Side-chain changes in a minibinder against a MaoC-like domain-containing protein

The starting design is a 75-residue minibinder with three helices and a C-terminal strand, set against a MaoC-like domain-containing protein from a Deltaproteobacteria bacterium. All structures and binding outcomes here come from computation, and none has been measured.

Target sequence: MSKRVTFDSVEVGDELPVLSLTLSAQEVKRYAEAANMPGARFMSDEEAKAEGLPGQIAPGNMSMALFSRMITDWCPEAWLARLSCTFRGLVHPNRALTLRGVITEKHASDHGNFVECDLVLEGSDGDRWVTGTATVRLPAQAV

Starting binder sequence: GMSPEAVGLLLSEAILIALEDADDPEDIKAEAKELYNAKPGELSDEEVDAFLSAFAKAQEEAEENSKPYEVEIEL

The predicted pose of the binder on its target:
């Protein structure tokens, strides 16, 4: 039974639950189509290679959406106030991916209770394809 | 108010959830809209398309300008 995540229940250095997944080529293509990302490089290996890439890639905003999902899964009451990502390498389908997060700061103000998180999307060999930071508003423990 | 790109990010998260239940892009987008609209906000189909396109455009512009590139969304 998981404990409700609140500002008071976390501390600097706590890790968010790891999100592990493998994106299929079909999932990437269907995400891109639904998200109005018409680039040929998102549709198939053949089309990506025609653009000079090693194969099909996931859109960068799909990686951002995955970070948002990791945060929402961790704390459904959270509000993602800011998300910044640096895209260091290409994310390919059919590869094991791991998303990790760690709380680096806590701060409370008149505007809410916030944590800062460092984020990473990495491959099975530890390459960091996407790095990021987020500001997340967490609920108070007491009603 | 949230920027179009910020709404686009929230819709994109909903698309990830909708991928589990639907295969056709229009059905996926419709389910993502329903997931978003379960909150107090309400979007039309035209607004869903516009906000997703705004997020897509922000990504493409950042990608063209540098390597590695950075995208920041404030909600």

The binder's first helix lays L9, I15, L16 and L19 on a largely nonpolar surface that includes target Y31, M62, M64 and L66. Nearby, binder E20 and D23 form salt bridges with target R69 and R30, respectively. The second and third helices meet the region around target N36, and the third continues past target N61. The binder's tail pairs through its backbone with the target strand running from A81 to F87. Each round changes the best design so far and is compared with it.

Round 1. L16D+A56Y+I73F is predicted to impair binding severely. Binder L16 lies against target Y31, M62, A65 and L66, whereas the aspartate gives up this packing for a salt bridge with target R69. Binder Y56 extends to target P38 and F42, and F73 loses the backbone pairing with target L83. Placing a charge at a nonpolar site is a likely cost, though the other changes may contribute.

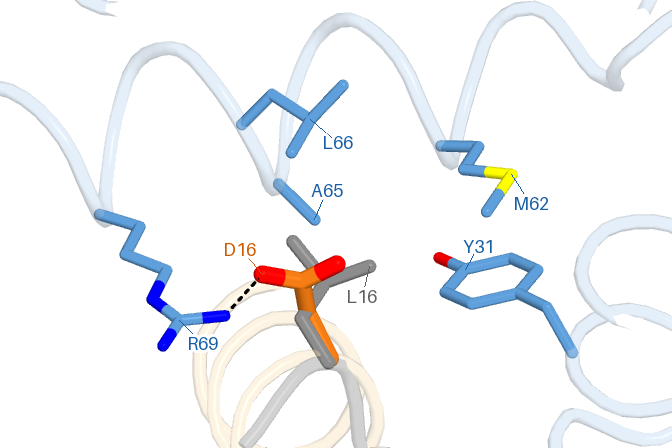
L16D beside target Y31, M62, A65, L66 and R69, with the old side chain in gray, the new one in orange and target residues in blue. The close-ups each come from a single predicted structure, whose polar contacts are dashed; the discussion ignores those that don't recur across predictions.

Round 2. I15L+I73M underperforms in silico. Binder L15 still touches target Y31, A34 and A35, and M73 keeps the backbone bond to target L83. Elsewhere, binder P25 gains target A34 and binder L75 leaves target L80. Such small shifts do not explain the result.

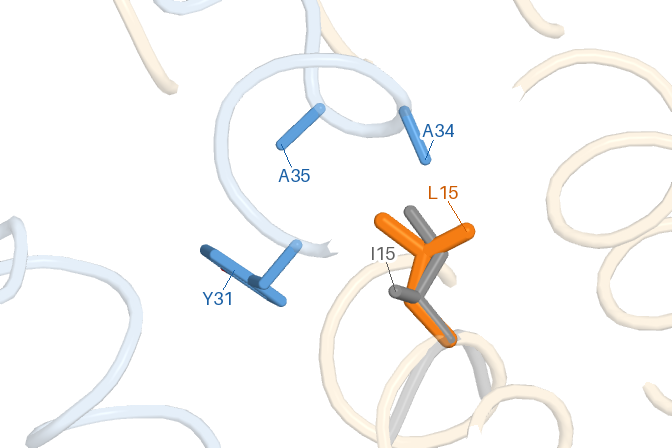
I15L with target Y31, A34 and A35.

Round 3. A56L+E72R is predicted to impair binding. Arginine at binder position 72 turns a salt bridge with target R82 into a close approach of like charges. Binder L56 touches target M37 as the alanine does, but binder S53 loses its hydrogen bond to target N36, and binder E63 its salt bridge with target R41. Both repulsion and a displaced third helix are plausible causes.

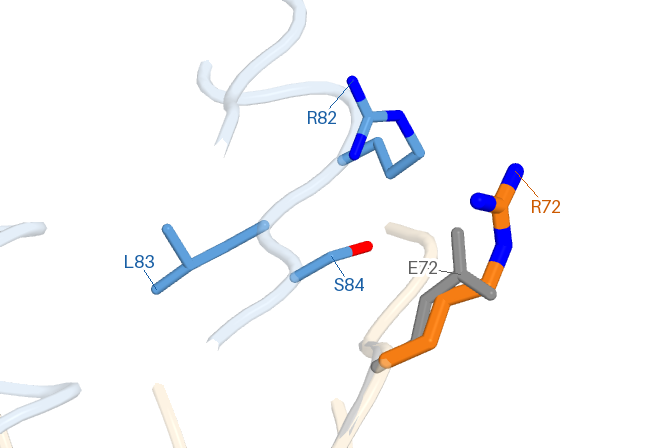
E72R with target R82, L83 and S84.

Round 4. L16V+D49H+F55T underperforms by a wide margin in silico. The variant cannot be placed reliably on the target, so its contacts are unknown. It shortens two nonpolar binder side chains, L16 and F55, and replaces the aspartate that bonds to target N36. Thinner packing may account for the loss.

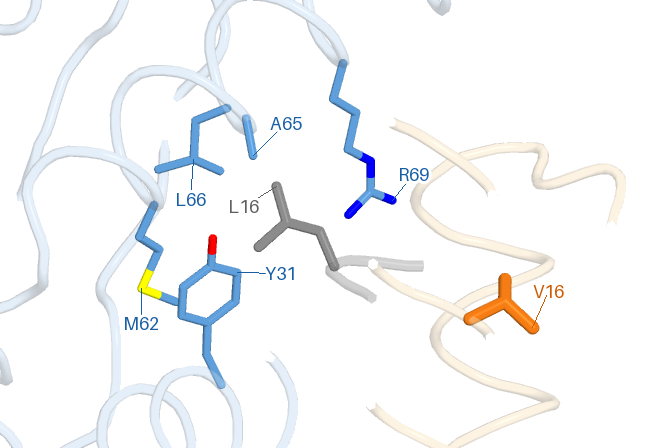
L16V, with the variant overlaid on the earlier design's pose, beside target Y31, M62, A65, L66 and R69.

Round 5. F55G+A56L+L75F is predicted to impair binding greatly. Glycine removes the binder ring that covers target N61 and M64, and it also tends to destabilize helices. Binder L56 and F75 keep their predecessors' partners, while some hydrogen bonding to target N36 disappears. The emptied site at position 55 is a reasonable suspect.

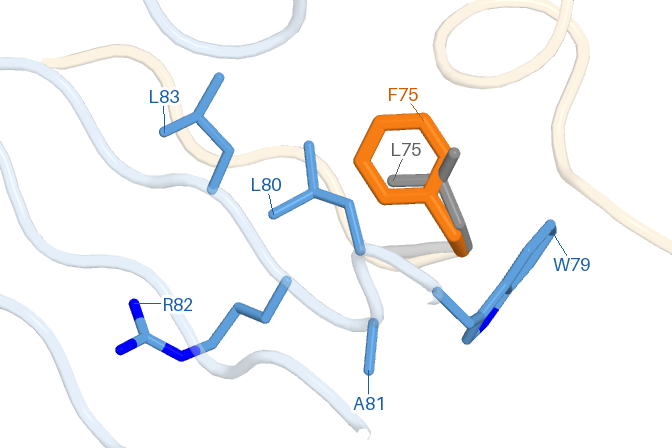
L75F with target W79, L80, A81, R82 and L83.

Round 6. D23E+E70Q+E72L leaves predicted binding about the same and is not kept. Binder E23 preserves the salt bridge with target R30, and Q70 the hydrogen bond to target S84. Binder L72 still rests on target R82 and S84 without the charge pair, which suggests that this salt bridge is dispensable.

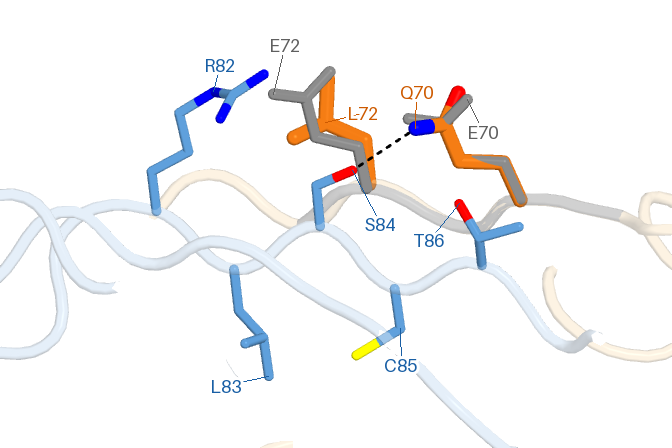
E72L and E70Q along target R82, L83, S84, C85 and T86.

Round 7. In silico, E13Y+I17L+D49E underperforms. Binder E13 hydrogen-bonds to target S68 and T72, while the tyrosine only rests against them and target R69. Binder L17 makes no lasting contact, and E49 keeps the bonds to target N36. The hydroxyl-bearing target pair probably prefers a compact acceptor, although binder Q59 also loses its bond to the backbone of target N61.

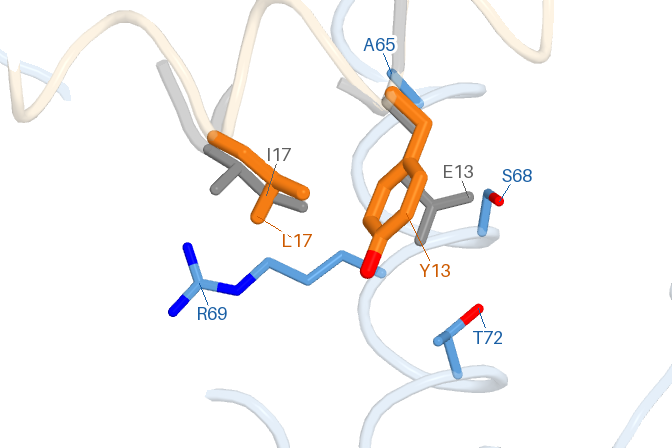
E13Y and I17L near target A65, S68, R69 and T72.

Round 8. F55Y+E60K+L75I is predicted to impair binding sharply. The hydroxyl-bearing Y55 bonds to the backbone of target N61, but the binder's ring no longer covers target M64. Binder I75 keeps its backbone bond to target A81 while losing the packing there, and K60 stays clear of the target. The new hydrogen bond may be a poor trade for nonpolar contact.

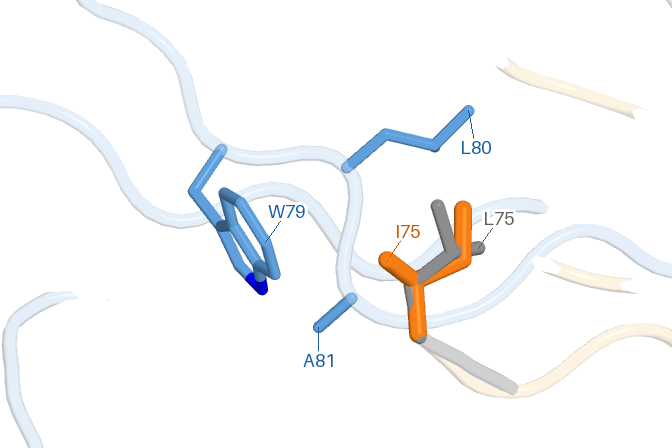
L75I with target W79, L80 and A81.

Round 9. S53N+Q59S+L75N outperforms in silico and becomes the best design so far. Binder N53 keeps a hydrogen bond to target N36. The shorter S59 bonds to target N61 but withdraws from target G60 and F87, which binder E63 now reaches, abandoning target R41. Binder N75 retains only target W79, and the backbone pairing loosens at both ends of the tail. With so many losses, the contacts give no clear reason for the gain.

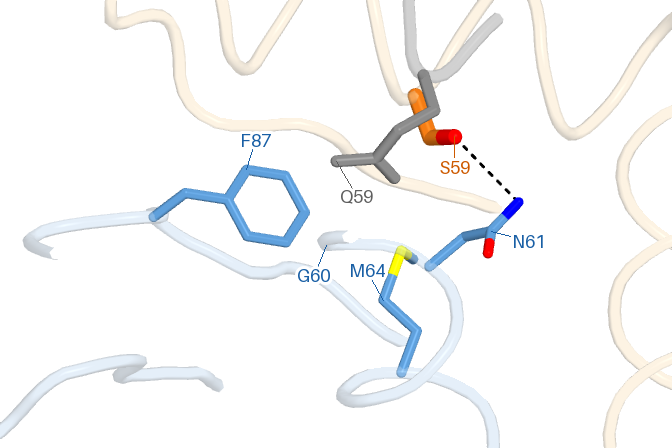
Q59S with target G60, N61, M64 and F87.

Round 10. S59M+E70S+N75L is predicted to impair binding, so the round 9 design stands. Binder M59 spreads over target G60, N61, M64 and F87, and binder E63 returns to target R41. Binder S70 bonds to target T86, giving up the salt bridge with target R82 that E70 makes in the round 9 design. Binder L75 recovers its contacts with target L80 and A81. Much of this looks favorable, and the decline has no evident structural cause.

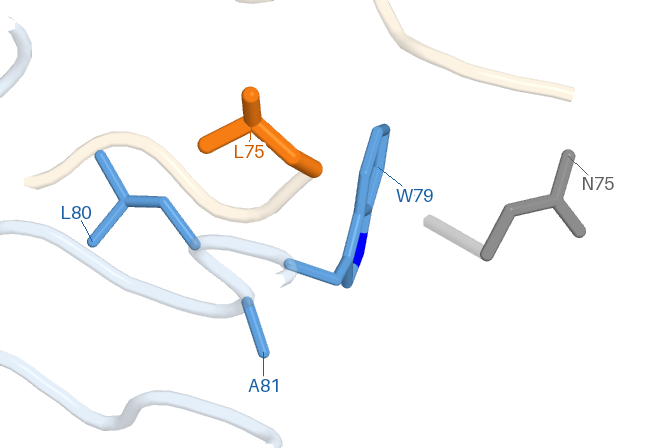
N75L, with the old binder overlaid on the new pose, beside target W79, L80 and A81.

Round 11. P40Y+S59M+E70S is predicted to improve binding, and all three changes are carried forward. Binder M59 and S70 make the same contacts as in round 10, the flexible methionine covering a patch that includes target M64 and F87. Binder Y40 only grazes target W79, but neighboring K39 now bonds to the backbone of target P76. The contrast with round 10 points to adding Y40, keeping N75, or both.

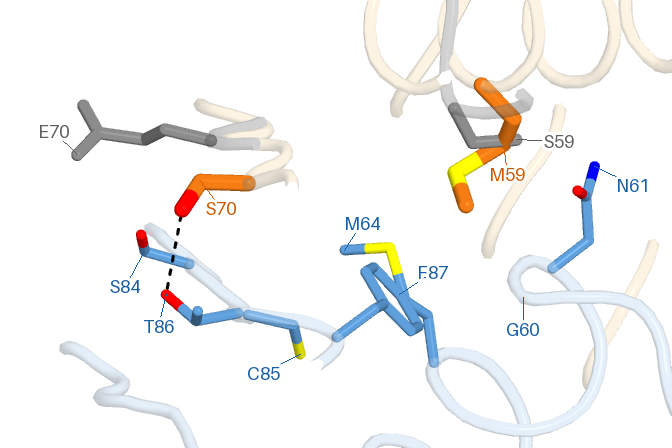
S59M and E70S with target G60, N61, M64, S84, C85, T86 and F87.

Round 12. L16I+F55M+E63N makes little difference in silico and is set aside. Binder I16 reaches the same target residues as leucine. Binder M55 keeps target N61 but loses M64, and N63 drops the salt bridge with target R41. Nonpolar replacements of similar size appear tolerable at positions 16 and 55, perhaps helped by binder M59 now covering target M64.

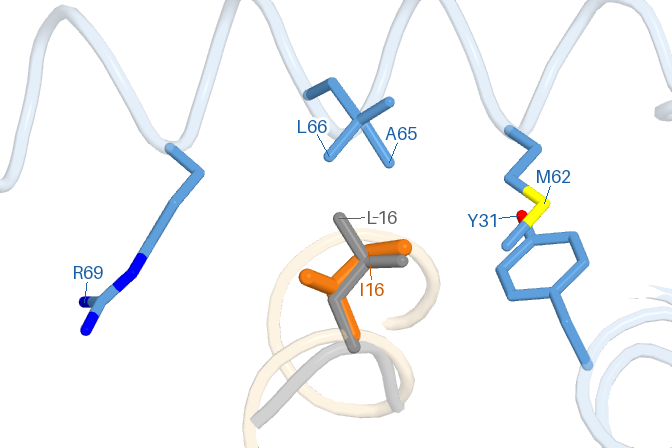
L16I with target Y31, M62, A65, L66 and R69.

Round 13. With D23N+K39E+E74I, predicted binding holds level, and the round 11 design remains. Binder N23 replaces the salt bridge to target R30 with a neutral hydrogen bond. Binder E39 loses target P76, and I74 only brushes target R82, which binder E72 now engages in a salt bridge. Hydrogen bonding seems sufficient at position 23.

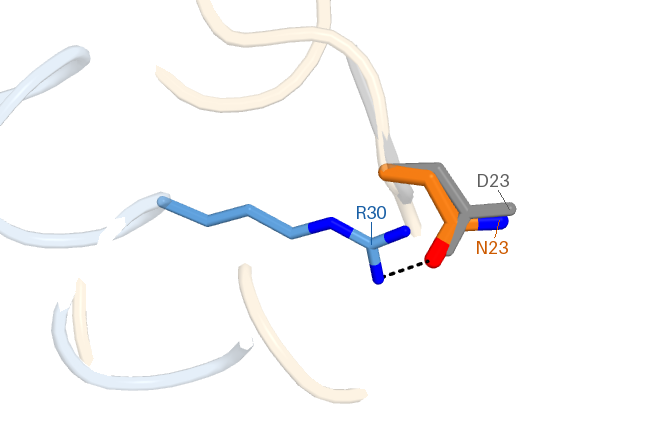
D23N with target R30.

Round 14. S12A+N75L outperforms in silico and is adopted. Binder A12 gives up a hydrogen bond to target Y31 but stays against the ring, and alanine favors a helix more than serine does. Binder L75 packs along target W79, L80 and A81, where asparagine offers a polar bond to the L80 backbone. Binder Y40 also settles onto target W79. Since N75L belongs to the underperforming set of round 10, any benefit from it probably depends on context, and S12A may be responsible instead.

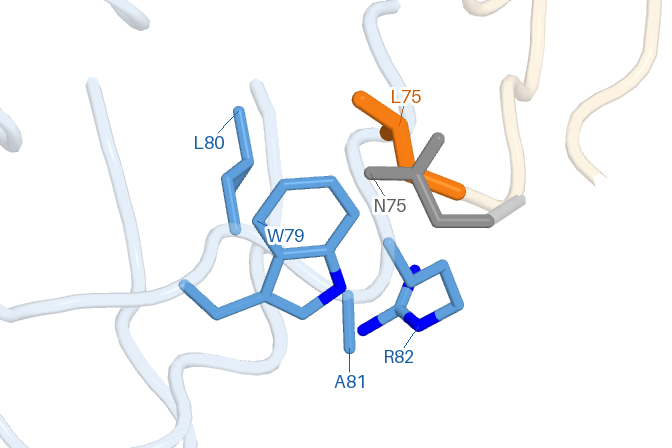
N75L with target W79, L80, A81 and R82.

Round 15. P25E+E72Y performs on a par with the best design so far in silico and is not retained. Binder E25 loses the proline's contact with target E33. Binder D23 loses its salt bridge with target R30, while binder D24 and E26 form new hydrogen bonds nearby. Binder Y72 adds a hydrogen bond to target R82. Gains and losses may simply cancel.

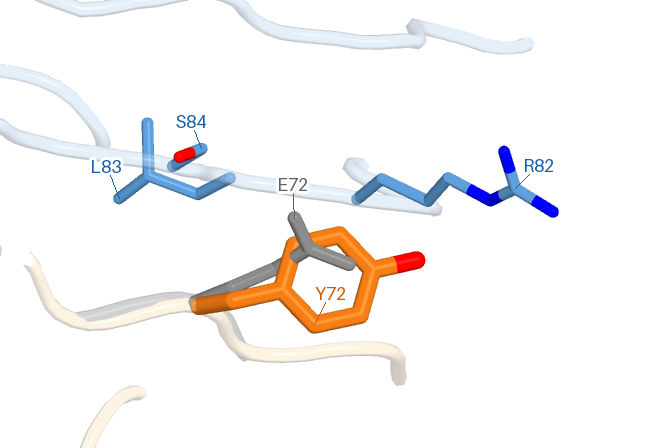
E72Y with target R82, L83 and S84.

Round 16. M2S+D49N+A50S has no clear effect on predicted binding and is dropped. Binder S2 no longer reaches target W79, N49 keeps the hydrogen bond to target N36, and position 50 stays out of contact. Neither the methionine nor the charge at position 49 appears essential.

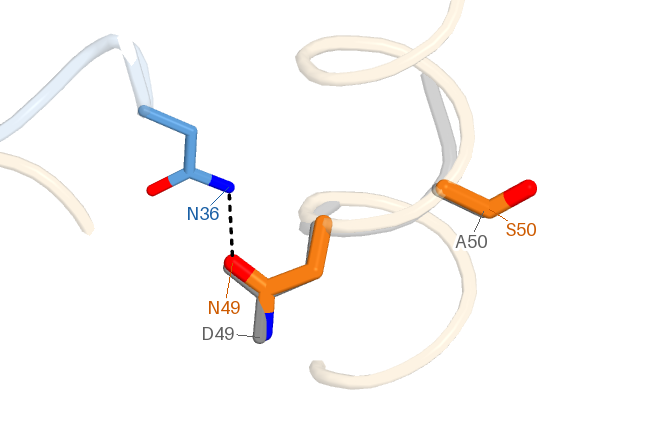
D49N and A50S near target N36.

Round 17. L9M+A56Y+V71T is predicted to impair binding. Binder M9 keeps target M64 and L83. Binder T71 preserves the backbone pairing with target C85 but brings a hydroxyl to the nonpolar target M64 and F87. Binder Y56 presses on target M37 and P38, and binder L52 leaves target N36. The added polarity or the added bulk could be the cost.

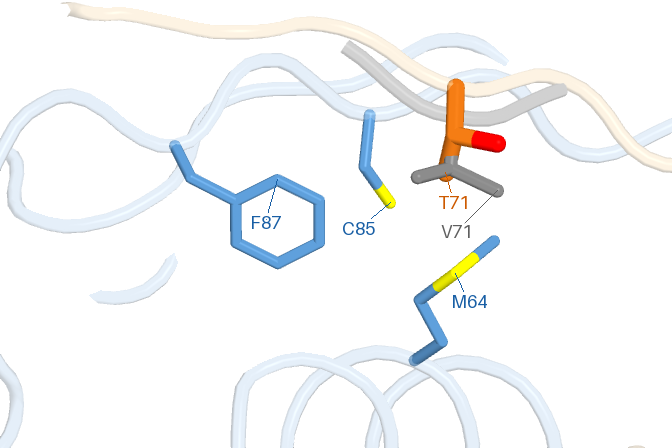
V71T with target M64, C85 and F87.

Round 18. L52A+F55W underperforms heavily in silico. Binder A52 keeps target N36 but no longer reaches target A35. Binder W55 touches target N61 and M64 as phenylalanine does, though the larger ring may fit less well. A gap at position 52 and crowding at 55 are both possible explanations.

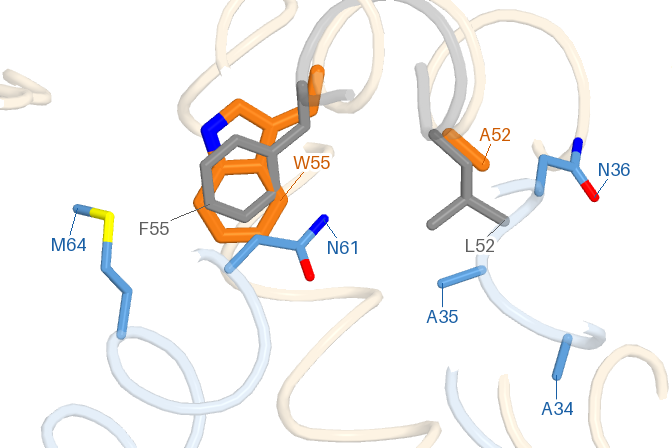
L52A and F55W with target A34, A35, N36, N61 and M64.

The best design overall is that of round 14, which differs from the start by S12A+P40Y+S53N+Q59M+E70S. It far outperforms the starting design in silico, and its interface is modelled with confidence.

Final binder sequence: GMSPEAVGLLLAEAILIALEDADDPEDIKAEAKELYNAKYGELSDEEVDAFLNAFAKAMEEAEENSKPYSVEIEL

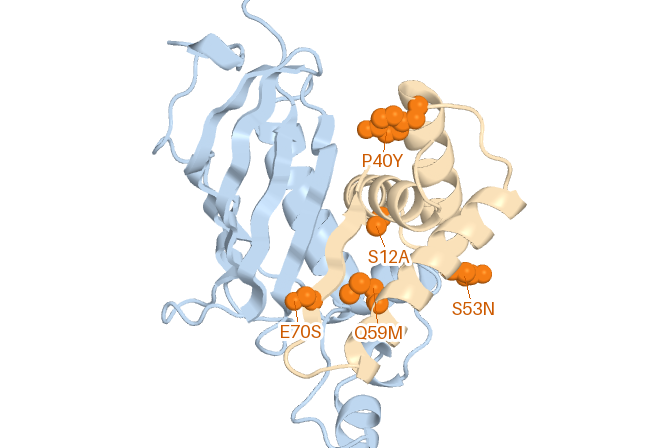
The whole final complex, with the target in pale blue, the binder in pale orange and side chains that differ from the start as orange spheres.

The predictions favor a binder that covers this target's nonpolar helical surface and pairs with its strand from A81 to F87. Because changes come in groups, the preferences at single positions are inferences. Binder position 16 suits leucine or isoleucine, against target Y31, M62, A65 and L66, and position 55 suits phenylalanine or methionine, beside target N61. The best design completes this packing with A12, I15, L52, M59 and V71, keeps I73 in the paired strand, and rests Y40 and L75 on target W79.

Around that core, the predictions favor hydrogen-bonding side chains: glutamate at binder position 13 for target S68 and T72, an acid or amide at 23 for target R30, and aspartate or asparagine at 49 for target N36. The salt bridges to target R30, R41 and R82 each appear dispensable. The changes to avoid are those seen only in underperforming designs: a charged or smaller residue at binder position 16, a small, polar or oversized one at 55, anything bulkier than alanine at 56, a shortened 52, a polar 71, and a positive charge at 72 facing target R82.